The target was an ArsR family transcriptional regulator from Phycisphaerae bacterium.

Target sequence: MTTKARAKPSLPDEVFSKIAPVLRVLGHPDRLRIVDLLLREDVTVADVAERLDLAPNAVSQHLSGMAAHSIVRRHRDGRRVYYRVVHPVAKSLLQCMYRNAPRGRRR

Starting minibinder: SRARREFLRALDQFLRSFYRFARRRARRRDRRRLNALWDALRDFRNAFEDFADGDDDGDDGDRLRRLRRLFDRFFRLFFRVVD

Backbone model:
């Protein structure tokens, strides 16, 4: 009876439904590199492009795609436009991966 | 459930994208590491198929903990290949 409710360790479908889209959007190494940088610093598209050696247009397209899925949010401070990571699943995913990275890559 | 299967499919595709990236970056001397990475991916796929087919009355906590452990092993191997 109520002991069947102890099967709550079986995660509800809502949790899986929230995670799957994030995995699909972030299943691109360049997007993950962008998100990793955004978690450390407030940077512009030009900064991301320069640091990651990516075309600015490609960075812009990645950020727009991630923003469309609420993974990042666009902010304006005067003339400058920044993106910040806002999805808690994306933050957690990066943290899980990041702890497996060699120390020299973390800076 | 359907949501669980979609999650596992998305997770598999996520890991496979990193395997393909590692394969492109690997030198010929990284062949053993790349093979280990593939094996880790296969182990992960077997574990999530067990999770997808498991009874709802099973302990999802233990199965998820195993998936997380395999996820961590996959990325430890991944970073060794692309380093």
């Amino acid at each position: 009876m109520t002991t069947k409710a102890r099967a709550k360790p079986s995660l509800p479908d809502e949790v899986f439904s929230k995670i799957a889209p994030v995995l699909r959007v972030l299943g691109h190494p360049d997007r993950l590199r962008i998100v990793d940088l955004l978690l450390r610093e407030d940077v512009t598209v030009a900064d991301v492009a320069e640091r990651l050696d990516l075309a600015p247009n490609a960075v812009s397209q990645h950020l727009s795609g991630m923003a469309a899925h609420s993974i990042v949010r666009r902010h304006r401070d005067g003339r400058r436009v920044y993106y910040r990571v806002v999805h808690p699943v994306a933050k957690s995913l990066l943290q899980c991966m990041y702890r497996n990275a060699p120390r020299g890559r973390r800076r | 459930s359907r949501a669980r299967r979609e999650f596992l499919r998305a997770l598999d595709q996520f890991l496979r994208s990193f395997y393909r990236f590692a394969r492109r970056r690997a030198r010929r001397r990284d062949r053993r590491r790349l093979n280990a990475l593939w094996d880790a991916l296969r182990d992960f796929r077997n574990a999530f198929e067990d999770f997808a087919d498991g009874d709802d009355d099973g302990d999802d906590g233990d199965r998820l903990r195993r998936l997380r452990r395999l996820f961590d092993r996959f990325f430890r191997l991944f970073f060794r290949v692309v380093d």

All structures and binding outcomes here were computed, not measured.

## Trial 1: position 75

Leucine went in place of the binder's Phe75, which lay in helix 3 against target Met97 and Asn100. The prediction was a regression from the parent, the best design so far. Leucine kept both neighbours and reached target Cys96, but binder Phe18 lost target Pro29. The broader ring probably filled this site better.

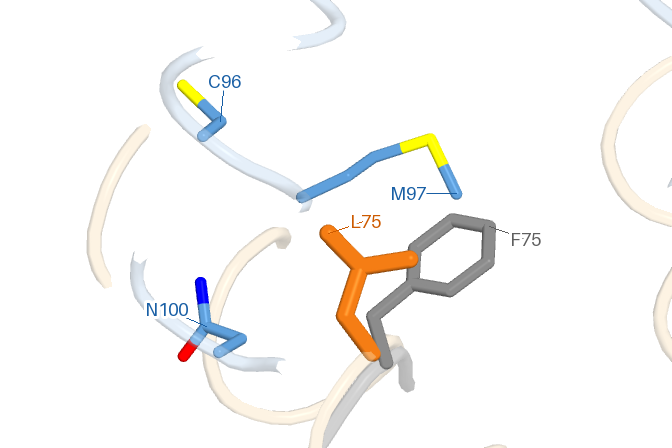
Leucine in place of Phe75 near target Cys96, Met97 and Asn100, with the old side chain gray, the new one orange and target residues blue. Only one of the repeated predictions is pictured each time, with dashes for its possible hydrogen bonds; only those that persist from model to model count as bonds in the text.

## Trial 2: position 11

Aspartate went in place of Leu11, a helix 1 contact with target Leu23. The modelled complex seemed far more loosely bound. No reliable pose emerged, plausibly because burying a carboxylate against leucine is costly.

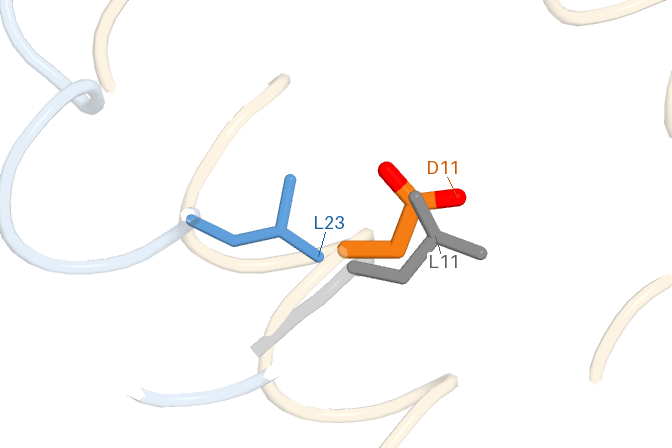
Aspartate in place of Leu11, beside target Leu23.

## Trial 3: positions 10, 68 and 72

This trial put isoleucine in place of Ala10, phenylalanine in place of Arg68 and threonine in place of Asp72. Ala10 had touched target Ala20 and Leu23. Arg68 had sat near the like-charged target Arg99, while Asp72 formed a salt bridge with that arginine and a hydrogen bond to target Asn100.

Together, the mutations greatly impaired predicted binding, leaving no dependable pose. Crowding at position 10 or the loss of Asp72's polar contacts could have been responsible.

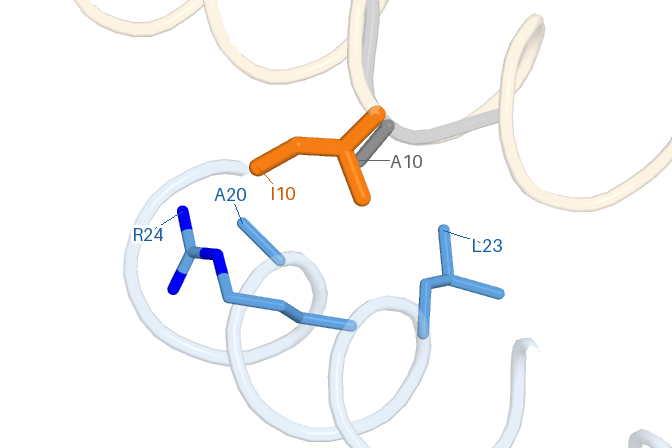
Isoleucine in place of Ala10, near target Ala20, Leu23 and Arg24.

## Trial 4: position 4

Glutamine went in place of Arg4, which rested on target Phe16 near the start of helix 1. The variant was predicted to be a worse binder than the parent. Its placement was uncertain, but a long, positive side chain may suit that aromatic ring better than a neutral amide.

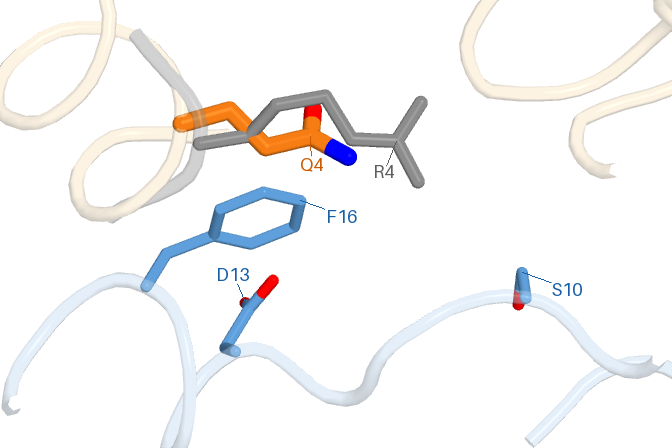
Glutamine in place of Arg4, near target Ser10, Asp13 and Phe16.

## Trial 5: positions 3, 4 and 68

Glutamine went in place of both Ala3 and Arg4, which had touched target Asp13 and Phe16 respectively, and lysine in place of Arg68, near target Arg99. Computed binding was far worse than the parent's, with no trustworthy pose. The drop exceeded that for Gln4 alone, suggesting that at least one other mutation added to it.

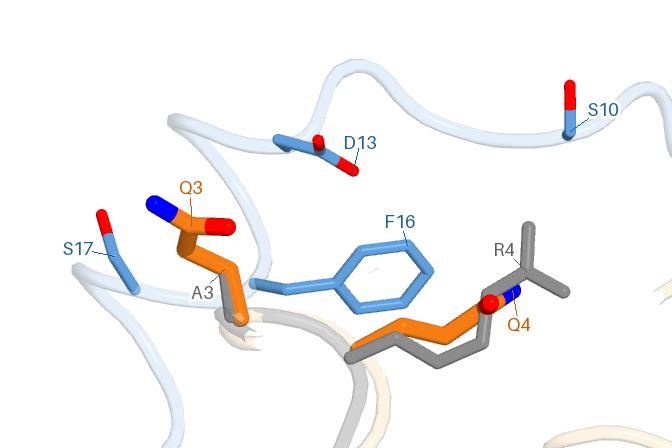
Glutamine in place of Ala3 and Arg4, near target Asp13 and Phe16.

## Trial 6: positions 3, 4 and 18

Helix 1 received proline in place of Ala3, lysine in place of Arg4 and leucine in place of Phe18. Ala3 had touched target Asp13, Arg4 target Phe16, and Phe18 target Pro29, Leu32 and Met97. The prediction was a large improvement, and this design became the parent.

Pro3 and Lys4 kept their predecessors' partners, while Leu18 retained only target Leu32, so the contacts did not explain the gain. Proline often suits a helix's first turn, and lysine preserved the positive charge, but no single mutation could be credited.

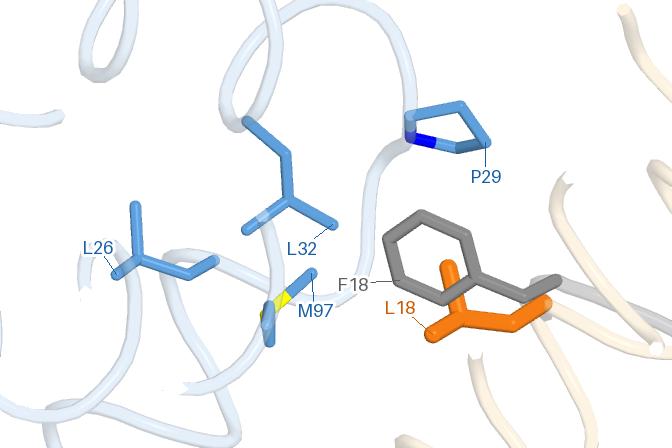
Leucine in place of Phe18, near target Leu26, Pro29, Leu32 and Met97.

## Trial 7: position 10

Tryptophan went in place of Ala10, which now nestled against target Ala20, Leu23 and Arg24. The predicted complex seemed much more loosely bound. The binder could not be placed reliably, probably because the two helices approached too closely here to admit an indole ring.

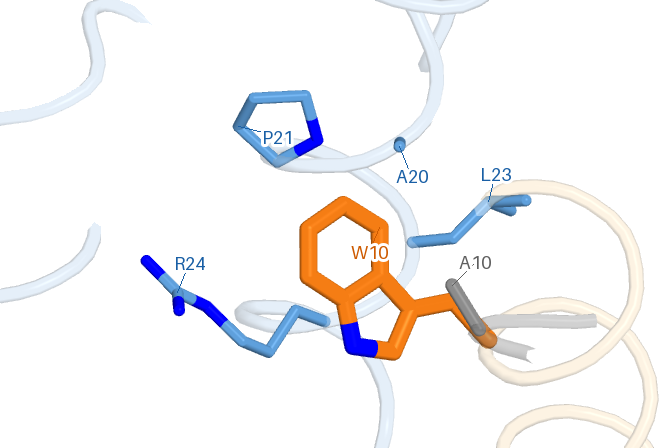
Tryptophan in place of Ala10, near target Ala20, Leu23 and Arg24.

## Trial 8: position 75

Leucine in place of Phe75 was tried on the current parent, where the ring still met target Met97 and Asn100. It sharply impaired predicted binding.

Leucine again added target Cys96, but the binder shifted. Its Ser17 settled against target Gly27, while its Phe7, Leu18 and Phe71 lost target Ala20, Leu32 and Met97 respectively. The ring apparently helped seat both contacting helices.

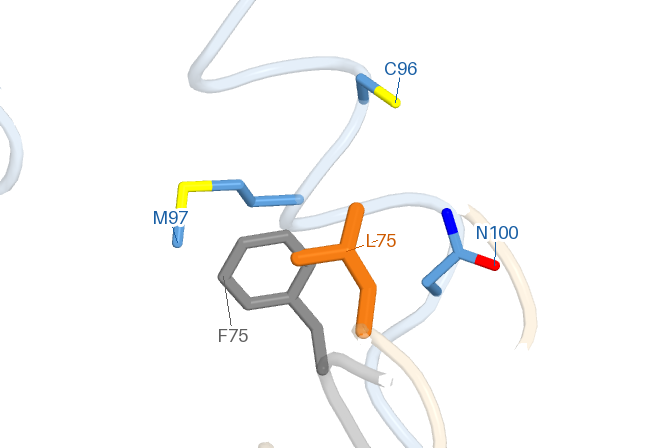
Leucine in place of Phe75, beside target Cys96, Met97 and Asn100.

## Trial 9: positions 18, 21 and 75

The mutations were threonine in place of Leu18, glutamate in place of Phe21 and tyrosine in place of Phe75. Leu18 had touched target Leu32, Phe21 target Pro29, and Phe75 target Met97 and Asn100. The variant was predicted to be a far worse binder.

Thr18 and Glu21 only grazed their partners, and Tyr75 kept just Met97. Binder Asp72 also lost its salt bridge and hydrogen bond. Polar groups likely matched this greasy surface poorly, though their separate effects were unknown.

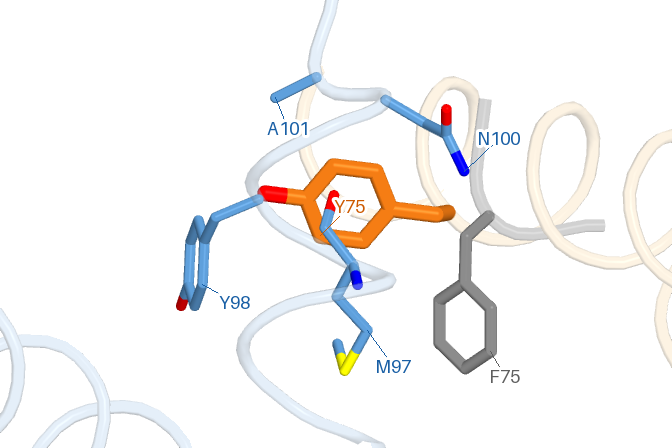
Tyrosine in place of Phe75, near target Met97, Tyr98, Asn100 and Ala101.

## Trial 10: positions 7, 21 and 76

Tyrosine went in place of Phe7, and isoleucine in place of both Phe21 and Arg76. Phe7 had sat among target Phe16, Ile19, Ala20 and Leu23, and the others against target Pro29 and Asn100 respectively. Modelled binding was far worse than the parent's, without a credible pose. Burying a hydroxyl in Phe7's nonpolar site was one possible cause.

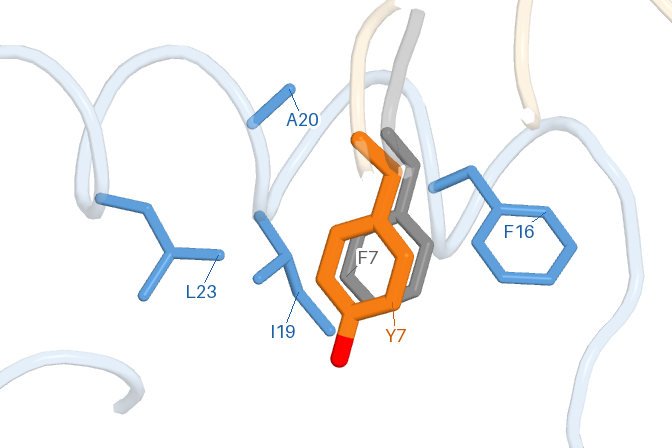
Tyrosine in place of Phe7, among target Phe16, Ile19, Ala20 and Leu23.

## Trial 11: position 71

Leucine went in place of Phe71, which lay in helix 3 against target Cys96 and Met97. The prediction was a large regression. Leu71 merely brushed Cys96, which binder Phe75 now contacted, and binder Leu18 lost target Leu32. Leucine seemed too short to stand in for the ring.

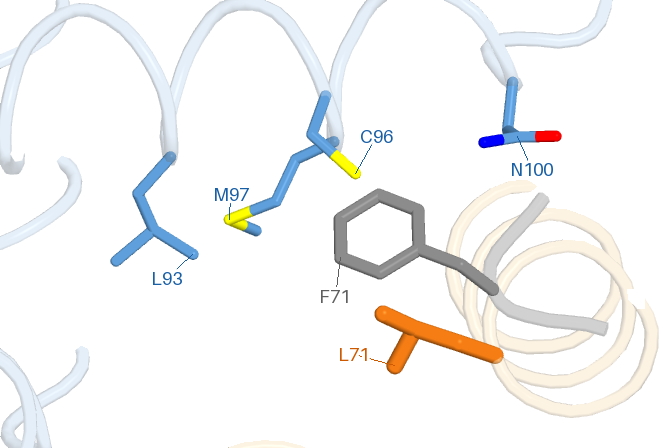
Leucine in place of Phe71, near target Leu93, Cys96 and Met97.

## Trial 12: positions 60, 77 and 83

Helix 3 received leucine in place of Asp60 and aspartate in place of Leu77, with alanine in place of the terminal Asp83. None had steadily touched the target in the parent. The modelled complex seemed more tightly bound, and all three mutations were carried forward.

Ala83 met target Pro102 and Arg105, while Leu60 and Asp77 made no lasting contact. Binder Arg63 gained a hydrogen bond to the backbone of target Pro9, and binder Asp72 lost its salt bridge. New contacts toward both ends of the target chain may have helped, but the mutations were not tested separately.

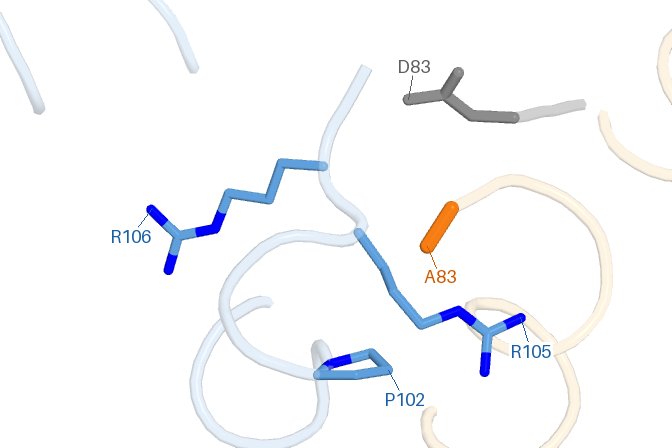
Alanine in place of Asp83, near target Pro102, Arg105 and Arg106.

## Trial 13: position 11

Tyrosine went in place of Leu11, the neighbour of target Leu23. It greatly impaired predicted binding.

Tyr11 still touched Leu23, binder Ala10 gained target Arg24, and the binder's Asp72 salt bridge returned, but its Arg63 hydrogen bond disappeared. Taken with the aspartate result, this suggested a site for a medium-sized, nonpolar side chain.

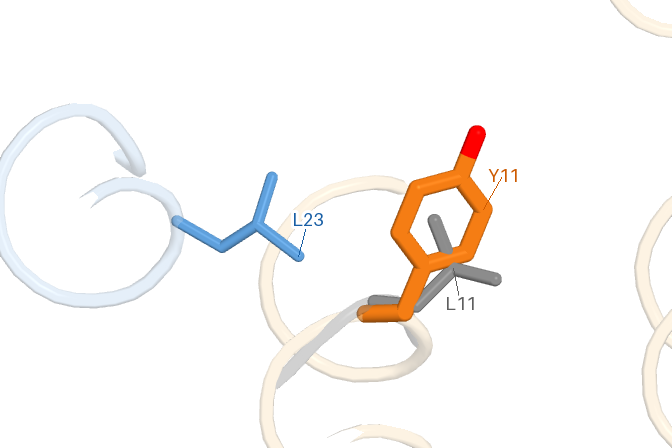
Tyrosine in place of Leu11, beside target Leu23.

## Trial 14: positions 7, 48 and 51

Methionine went in place of Phe7, and tyrosine in place of both Phe48 and Phe51 in helix 2. Phe7 had contacted target Phe16, Ile19, Ala20 and Leu23. Phe48 had grazed target Phe16, and Phe51 had rested on target Ser10 and Leu11. The variant was computed to be a much worse binder.

The binder moved, with Met7 keeping only target Phe16 and Ile19, Tyr48 making no steady contact and Tyr51 skimming Phe16. It again traded its Arg63 hydrogen bond for the Asp72 salt bridge. Reduced hydrophobic coverage was a likely cause of the loss.

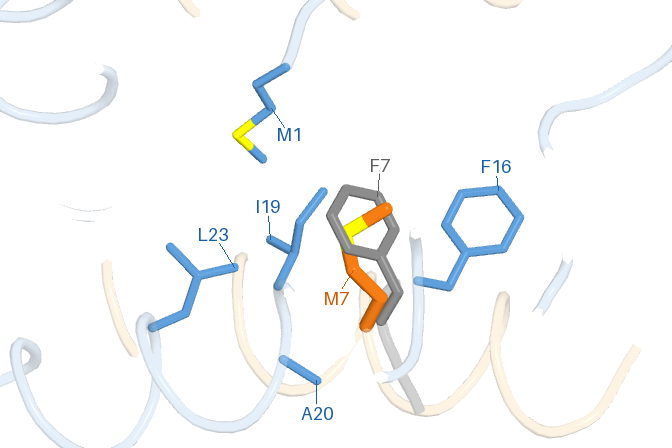
Methionine in place of Phe7, near target Phe16, Ile19, Ala20 and Leu23.

## Trial 15: position 55

Arginine went in place of Asp55, a binder loop residue without steady target contact. Predicted binding was better than the parent's, and the mutation was kept.

Arg55 made no steady contact either, although binder Ala10 gained target Arg24. The contacts offered no direct explanation, but reversing the charge might have altered the loop's shape or electrostatics.

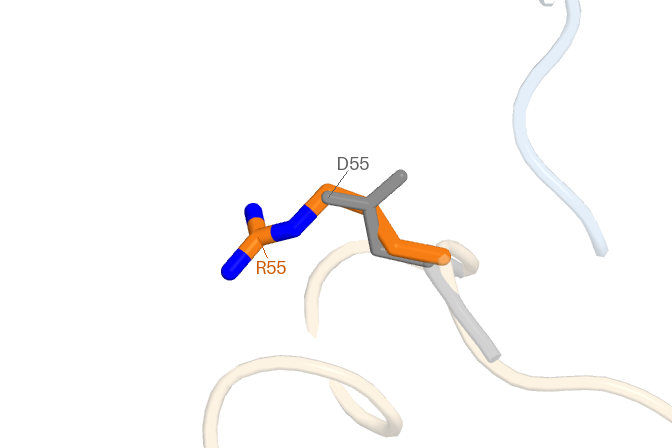
Arginine in place of Asp55, with no target residue close enough to draw.

## Trial 16: positions 6, 10 and 68

This trial put tryptophan in place of Glu6, tyrosine in place of Ala10 and isoleucine in place of Arg68. Glu6 had formed a salt bridge with target Arg24, Ala10 had touched target Ala20 and Arg24, and Arg68 had lain on target Cys96 near Arg99.

The prediction was a large regression, with no reliable pose. Tyrosine may have crowded position 10, as tryptophan seemed to, though removing the salt bridge or Arg68 could also have mattered.

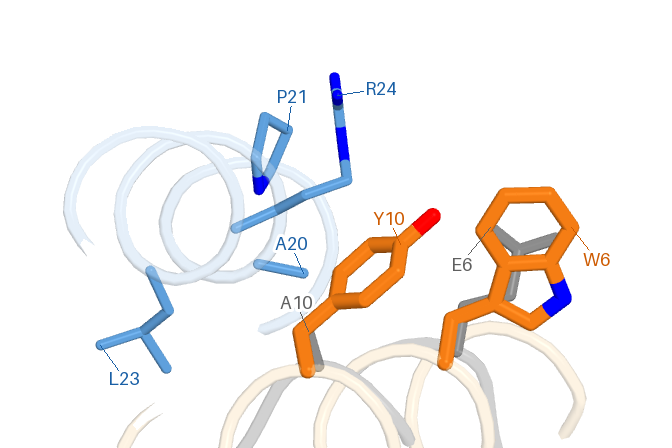
Tyrosine in place of Ala10 and tryptophan in place of Glu6, near target Ala20, Leu23 and Arg24.

## What the predictions favored

The best design came from trial 15 and was predicted to bind far better than the start, with a confidently modelled interface. It carried Pro3, Lys4, Leu18, Arg55, Leu60, Asp77 and Ala83.

Final sequence: SRPKREFLRALDQFLRSLYRFARRRARRRDRRRLNALWDALRDFRNAFEDFADGRDDGDLGDRLRRLRRLFDRFFRDFFRVVA

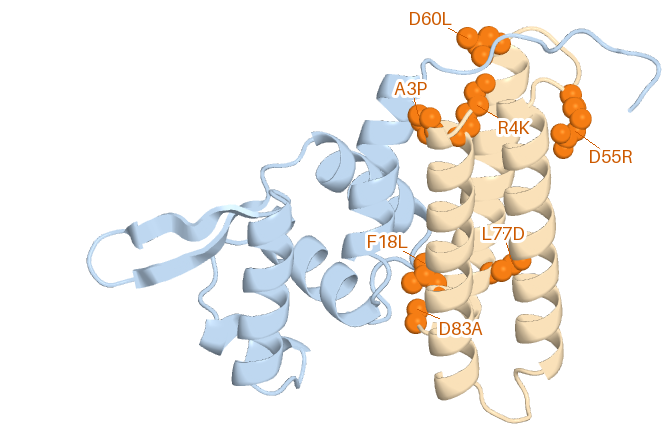
The final complex, with the target pale blue, the binder pale orange and side chains that differ from the start as orange spheres.

The predictions favored a hydrophobic stripe on binder helix 1, with Phe7, Leu11, Phe14 (never mutated), Leu18 and Phe21 covering the target from Phe16 to Leu32, and a small alanine at position 10. On helix 3, they favored phenylalanine at 71 and 75 around target Met97, alongside the untested binder Phe79.

At the edges, they favored a positive side chain at binder position 4 and arginine at 55, while the other retained mutations were supported only as groups. The salt bridge to target Arg99 appeared dispensable. The binder changes to avoid were bulk at 10, aspartate or tyrosine at 11, leucine at 71 or 75 and, less certainly, polar groups elsewhere on the hydrophobic face.